Side-chain substitutions in a helical minibinder

The target was the polymerase nucleotidyl transferase domain-containing protein from a Theionarchaea archaeon.

Target sequence: MPITAEMEEIISYLSGRDDYAIFAGFAAFLHTGVEPSPDIDILIDLPEKVGKIMEDFLEKGWKRICYSSQHFVTGTVKNHDTTLDICFSPPACHALLPGRTTISYEGTPLLVITPEALFLTKMNQLTSPLRTDAKTARDRQVIEILRKKIEVSALRELLDNLEDSFWTLGWY

Starting binder sequence: MKKKKSKKEILVEELKALVEKAKDKFEEYEKQYEEIKKNGADNGGELNKIVQKIKKYKTKMKIYLLLLEEVEEKQ

Modelled complex:
Amino acid sequence: MPITAEMEEIISYLSGRDDYAIFAGFAAFLHTGVEPSPDIDILIDLPEKVGKIMEDFLEKGWKRICYSSQHFVTGTVKNHDTTLDICFSPPACHALLPGRTTISYEGTPLLVITPEALFLTKMNQLTSPLRTDAKTARDRQVIEILRKKIEVSALRELLDNLEDSFWTLGWY
Amino acid sequence: MKKKKSKKEILVEELKALVEKAKDKFEEYEKQYEEIKKNGADNGGELNKIVQKIKKYKTKMKIYLLLLEEVEEKQ
């Protein structure tokens, strides 16, 4: 499994925290085994933590790529080809943080969005008009695995409770 | 007369209704988008809200269809 050393550094940093959930590509890897991109995306439960986590990674030698605090608070840090994206977004946090599950990765317990939440976000990404063919193939592979694992009633409940602002084009 | 429906039959009926509702809403907002675009009266705020609705109902429609197929294939 070709997880980069930089991704392992992120995983080590997240160990013991209870205020986040991994989503997107690395969540897909954790739930399905489909090979990850070199990026890790997290939702964080408070806006002020976005900048604090970025500062921790800057102290580790990572490079600041962007920070935005308009309506949602997002930050990106990078080391080599590995990116950590940190997001506080009320519609995403309200939808995706509840029920987050624990997945052990090589002895490290990680908090991850539910299979239903991941299925939703992957289906939402497939409606994007600018998705590349390679990413589309991986998304379909993830979806085919997830559709056999999800609880339909839980997914309906999730969909029924989504705020309209969740459907904004682009997650940040 | 009350004929008991299985849990699977109830779920299939509910998913079919959800697909139909999502499809109708998706088509409704697509028409609104095309009318605004055709008339050249582009109010950025109005079009953006319509695009959000199109995305919402297209995604719901695809989700419910895929779930319906899964339930029906597990005979």
């Amino acid at each position: 499994m070709p997880i980069t050393a930089e991704m392992e550094e992120i995983i080590s940093y997240l160990s013991g925290r209870d205020d986040y959930a991994i989503f997107a590509g690395f969540a897909a890897f954790l739930h399905t085994g489909v090979e990850p991109s070199p990026d890790i995306d997290i939702l964080i439960d408070l806006p002020e933590k976005v900048g604090k986590i970025m500062e921790d990674f800057l102290e580790k030698g990572w490079k600041r790529i962007c920070y935005s605090s308009q309506h949602f608070v997002t930050g990106t840090v990078k080391n080599h080809d590995t990116t950590l994206d940190i997001c506080f977004s009320p519609p995403a946090c309200h939808a995706l943080l509840p029920g987050r599950t624990t997945i052990s990765y090589e002895g490290t317990p990680l908090l991850v969005i539910t299979p239903e939440a991941l299925f939703l976000t992957k289906m939402n990404q497939l409606t994007s008009p600018l998705r590349t063919d390679a990413k589309t193939a991986r998304d379909r592979q993830v979806i085919e695995i997830l559709r056999k694992k999800i609880e339909v009633s839980a997914l309906r409940e999730l969909l029924d409770n989504l705020e309209d602002s969740f459907w904004t084009l682009g997650w940040y | 007369m009350k004929k008991k429906k299985s849990k699977k039959e109830i779920l299939v009926e509910e998913l079919k209704a959800l697909v139909e509702k999502a499809k109708d809403k998706f088509e409704e907002y697509e028409k609104q988008y095309e009318e605004i675009k055709k008339n050249g009266a582009d109010n950025g705020g109005e079009l953006n809200k319509i695009v959000q609705k199109i995305k919402k109902y297209k995604t719901k429609m695809k989700i419910y269809l895929l779930l319906l197929e899964e339930v029906e294939e597990k005979q």

Every structure and binding outcome described here was computed, and none was measured.

The first mutant combined Q52→Y and K56→W in the binder's second helix. Q52 had touched target T168, while K56 had formed a salt bridge with target D164 and lain against W167. Introducing the pair gave looser predicted binding. Y52 met target W167 and W56 reached L120, L162, F166 and W167, but binder positions 53 and 56 both lost their bridges to D164. The added packing apparently did not repay that loss.

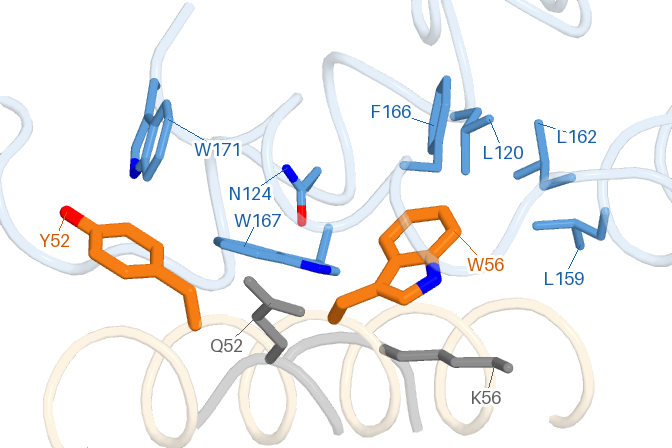
Q52→Y and K56→W near target L120, L162, F166 and W167, with old side chains gray, new ones orange and target residues blue. In every panel, a dashed line is a polar contact in that particular model; some don't hold up in repeat predictions, and the text doesn't count them.

Next came I63→K and Y64→L. Binder I63 had nestled among target F119, L120, M123 and L159, and Y64 had also touched L159. The computed verdict was strongly detrimental. No reliable bound arrangement emerged, plausibly because lysine brought a charge into a nonpolar patch.

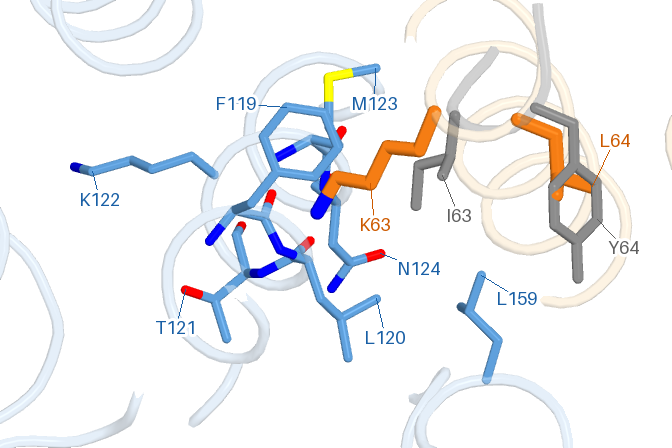
I63→K and Y64→L overlaid on the parent pose, near target F119, L120, M123 and L159.

E14→S and K56→M replaced the binder's salt-bridge partners for target R156 and D164, respectively. Together they were predicted to disfavor binding. S14 hydrogen-bonded to R156 and M56 still touched target W167, but both charge pairs were gone, which probably accounted for the decline.

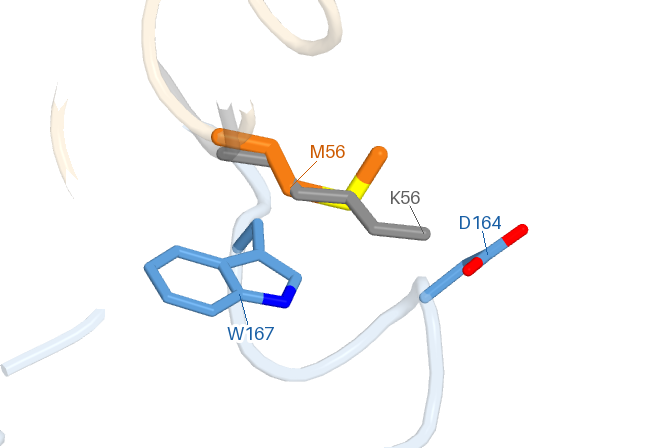
K56→M beside target D164 and W167.

K56→Q was paired with L66→F, whose leucine had rested on target M123 and R147. The predicted effect was favorable, and this mutant became the parent sequence. Q56 hydrogen-bonded to target D164 while staying against W167, and F66 met target F119, R147 and L155. Binder T59 and Y64 gained hydrogen bonds to target N124 and D160, respectively. The ring may have filled its site better while glutamine preserved a polar link, though neither substitution was tested alone.

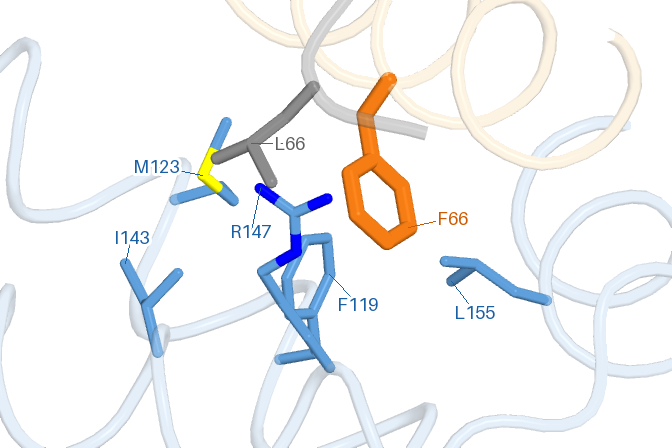
L66→F among target F119, M123, R147 and L155.

I63→F and Y64→R altered the isoleucine in the target's nonpolar patch and the tyrosine touching target L159 and D160. The model suggested that they greatly hindered recognition, and it could not place the binder with confidence. Phenylalanine may have been too bulky for a site that accommodated isoleucine.

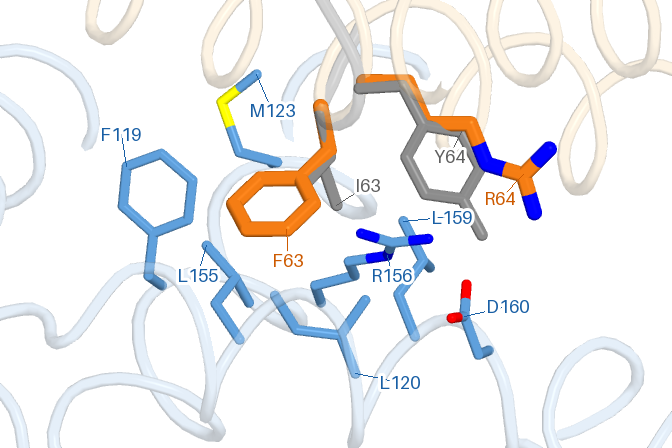
I63→F and Y64→R overlaid on the parent pose, near target F119, M123, L159 and D160.

Q56→L and E73→L replaced the glutamine bonded to target D164 and a loop glutamate that grazed target R147. With both introduced, predicted binding was much looser. L56 retained only target W167, and L73 found no lasting partner. Like tryptophan and methionine, leucine offered D164 no bond, although these modest contact changes did not explain the size of the drop.

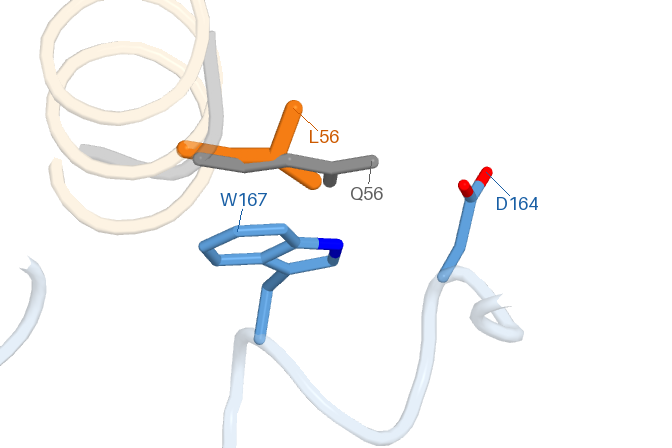
Q56→L beside target D164 and W167.

K58→L and K60→F exchanged two binder lysines, the first lying against target T127 and the second against L159 and W167. The predicted verdict was strongly detrimental. Without a dependable complex, the cause remained unclear. Lysine can pack with its stem while leaving its charge in water, which may have suited these positions.

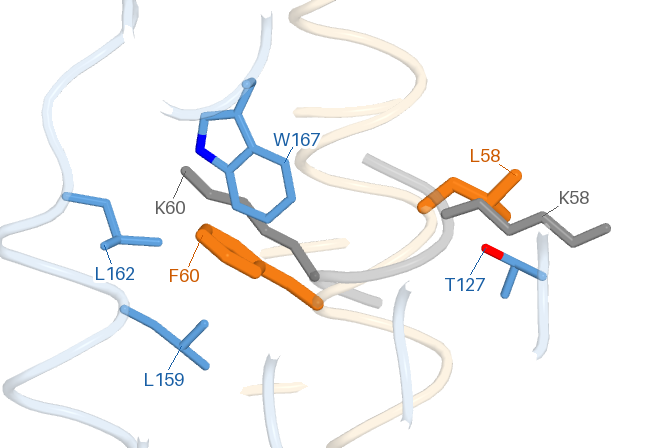
K58→L and K60→F near target T127, L159, L162 and W167.

Another mutant carried L11→W and T59→I. Binder L11 had only brushed target R156, whereas T59 had touched target M123, N124 and W167 and hydrogen-bonded to N124 and T127. These substitutions were predicted to disfavor binding heavily, and no convincing complex formed. Isoleucine kept threonine's branched shape but lacked its hydroxyl, a likely cost, although the large tryptophan could also have contributed.

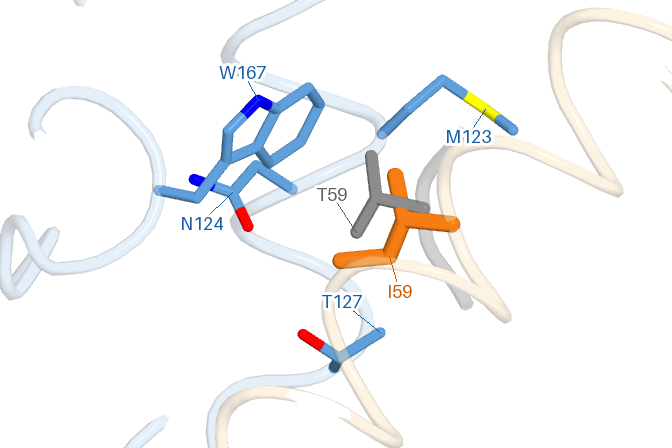
T59→I among target M123, N124, T127 and W167.

K55→E reversed the charge of a binder residue lying along target N124, T127 and S128, while I63→M placed a flexible chain in the nonpolar patch. The modelled effect was unfavorable. M63 kept all of isoleucine's partners, but E55 only skimmed the target, and binder K53 and Q56 lost their links to target D164. The loss may therefore have arisen in the surrounding polar contacts.

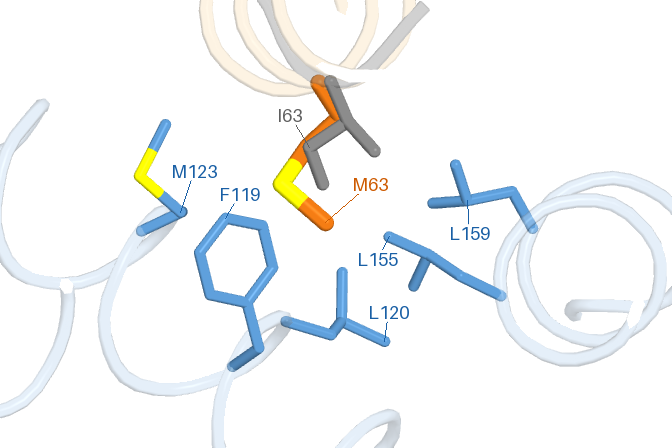
I63→M among target F119, L120, M123, L155 and L159.

K58→Q and L67→W changed the lysine beside target T127 and a leucine seated against target V152, L155 and R156. The calculation suggested severely hindered recognition. It yielded no trustworthy placement, perhaps because the indole ring was too large for the leucine's site.

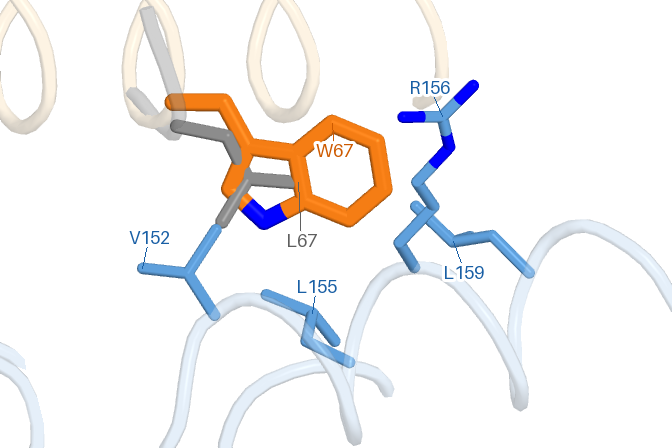
L67→W near target V152, L155, R156 and L159.

Y64→N and F66→N put small amides in place of two binder rings. Y64 had contacted target L159 and D160, and F66 had contacted F119, R147 and L155. Introducing them led to far looser predicted binding, with no well-defined complex. Asparagine was probably too short and polar to cover this largely nonpolar surface.

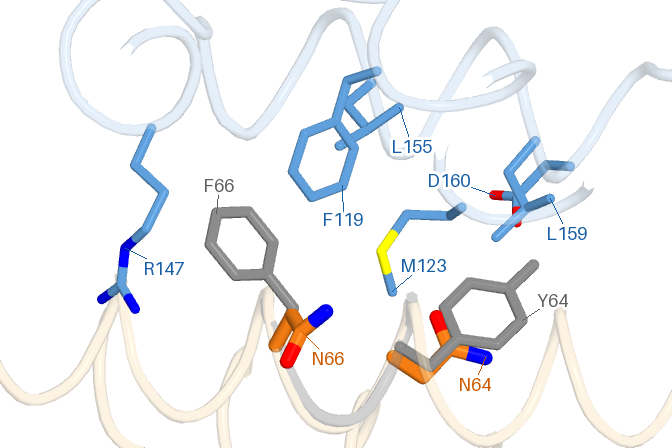
Y64→N and F66→N overlaid on the parent pose, near target F119, R147, L155 and L159.

T59→N and L67→V altered the threonine bonded to target N124 and T127 and the leucine against target V152, L155 and R156. The computed verdict was again strongly detrimental, and the binder's position was left uncertain. Asparagine may have presented its polar groups in an unsuitable geometry, and valine may have fallen short of the surface that leucine reached.

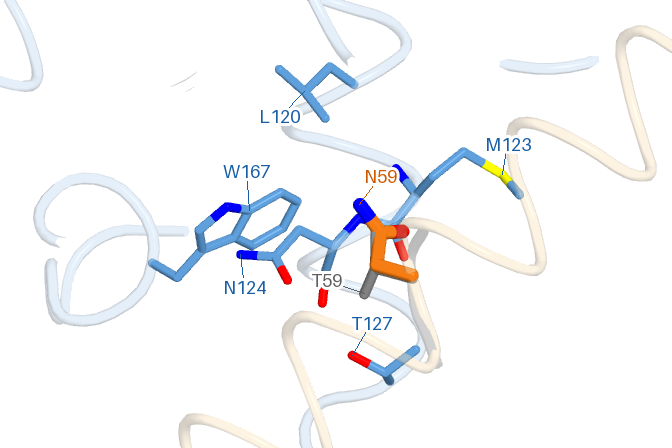
T59→N overlaid on the parent pose, near target M123, N124, T127 and W167.

K55→Q and T59→Q changed two binder residues that had both contacted target N124 and T127. The pair was predicted to disfavor binding sharply, leaving no credible bound structure. Every replacement of T59 had now fared badly, suggesting a need for both its small size and its hydroxyl, although each had come with a second substitution.

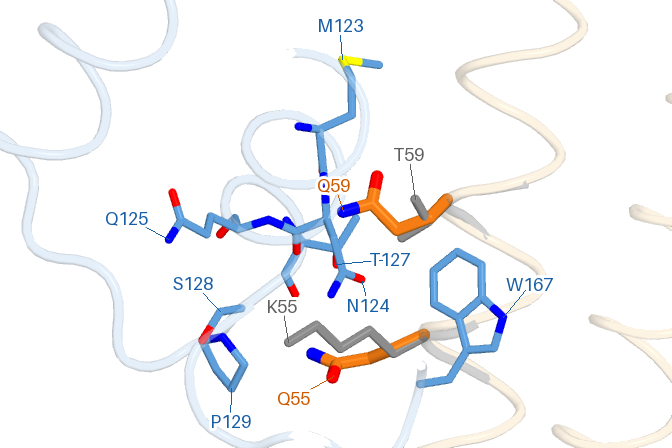
K55→Q and T59→Q overlaid on the parent pose, near target N124, T127, S128 and W167.

F66→Y added a hydroxyl to the ring against target F119, R147 and L155, and E73→Q neutralized the glutamate near R147. The predicted effect was unfavorable. Y66 kept F119 and R147 but traded L155 for target M123, while Q73 made no persistent contact. The hydroxyl may have nudged the ring out of a better nonpolar seat.

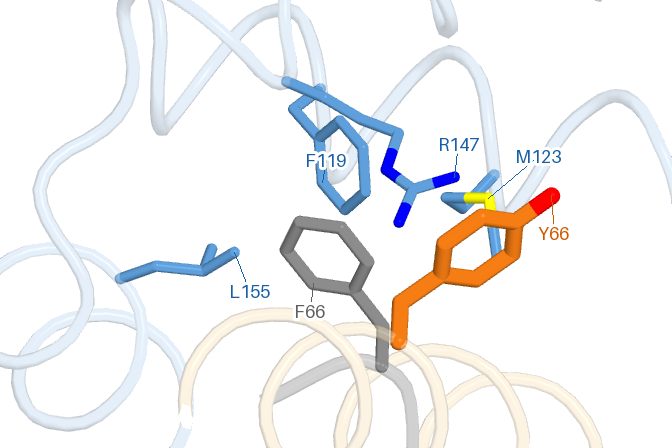
F66→Y among target F119, M123, R147 and L155.

Q52→T and E70→K replaced a glutamine that grazed target W167 and T168 and a glutamate bridged to target R147. The model suggested enhanced recognition, and both were carried into the parent sequence. T52 settled against W167 and T168, while K70 hydrogen-bonded to the backbone of R147 and lay along target I150 and V152. Binder E69 took over the salt bridge, and F66 also reached I150. The gain plausibly came from added packing at both ends of the interface.

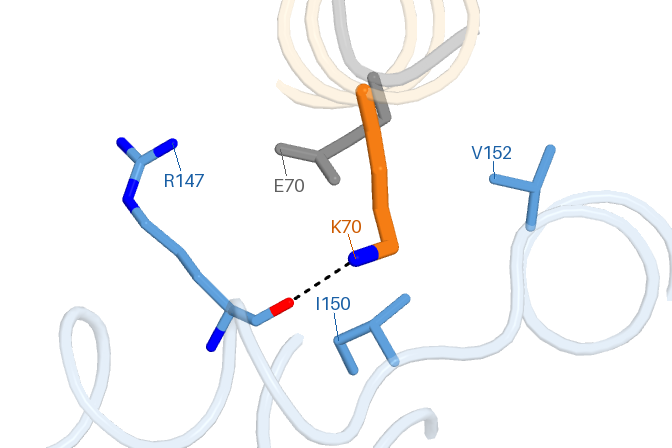
E70→K beside target R147, I150 and V152.

L15→F and E69→W changed a first-helix leucine with no lasting target contact and the glutamate now bridged to target R147. Introducing them gave tighter predicted binding, and both were kept. F15 reached target V152 and R156, whereas W69 only brushed R147. The new packing from the first helix may have outweighed the lost salt bridge.

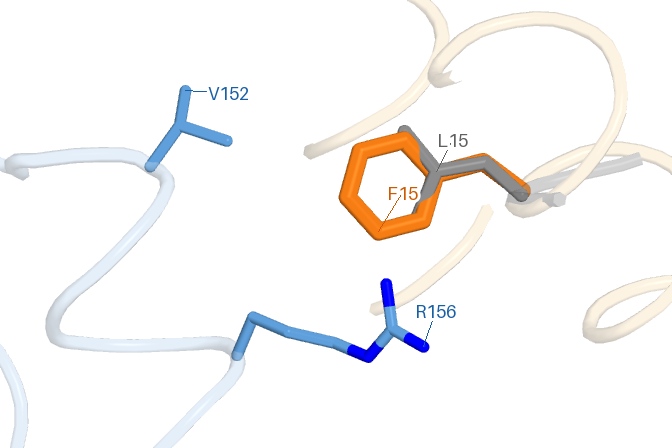
L15→F beside target V152 and R156.

This last mutant was the best overall, with a confidently modelled interface and far better predicted binding than the start. It carried L15→F, Q52→T, K56→Q, L66→F, E69→W and E70→K.

Final binder sequence: MKKKKSKKEILVEEFKALVEKAKDKFEEYEKQYEEIKKNGADNGGELNKIVTKIKQYKTKMKIYLFLLWKVEEKQ

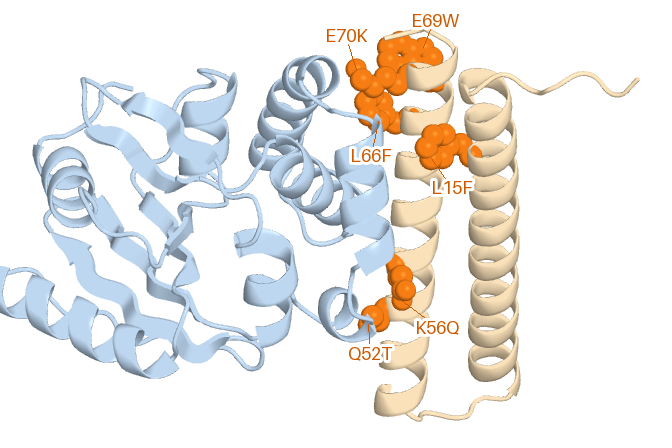
The final complex, with the target pale blue, the binder pale orange and side chains that differ from the start as orange spheres.

Because substitutions came in pairs, preferences at single positions remained inferences. The predictions favored a binder helix presenting I63, F66 and L67, flanked by Y64, to the target's nonpolar surface of F119, L120, M123, V152, L155 and L159. Beside this core they favored a small hydroxyl-bearing T59 for target N124 and T127, lysines at binder positions 55, 58 and 60, and a polar residue at 56 against target W167, although its bond to D164 was not evident in the final complex. At the edges they favored extra packing from a compact T52, a long K70 and an aromatic F15, with binder E14 paired to target R156. They disfavored mutants with charge or extra bulk at 63, polar groups at 66, a larger or smaller side chain at 67, a nonpolar one at 56, or any of the replacements tried for T59.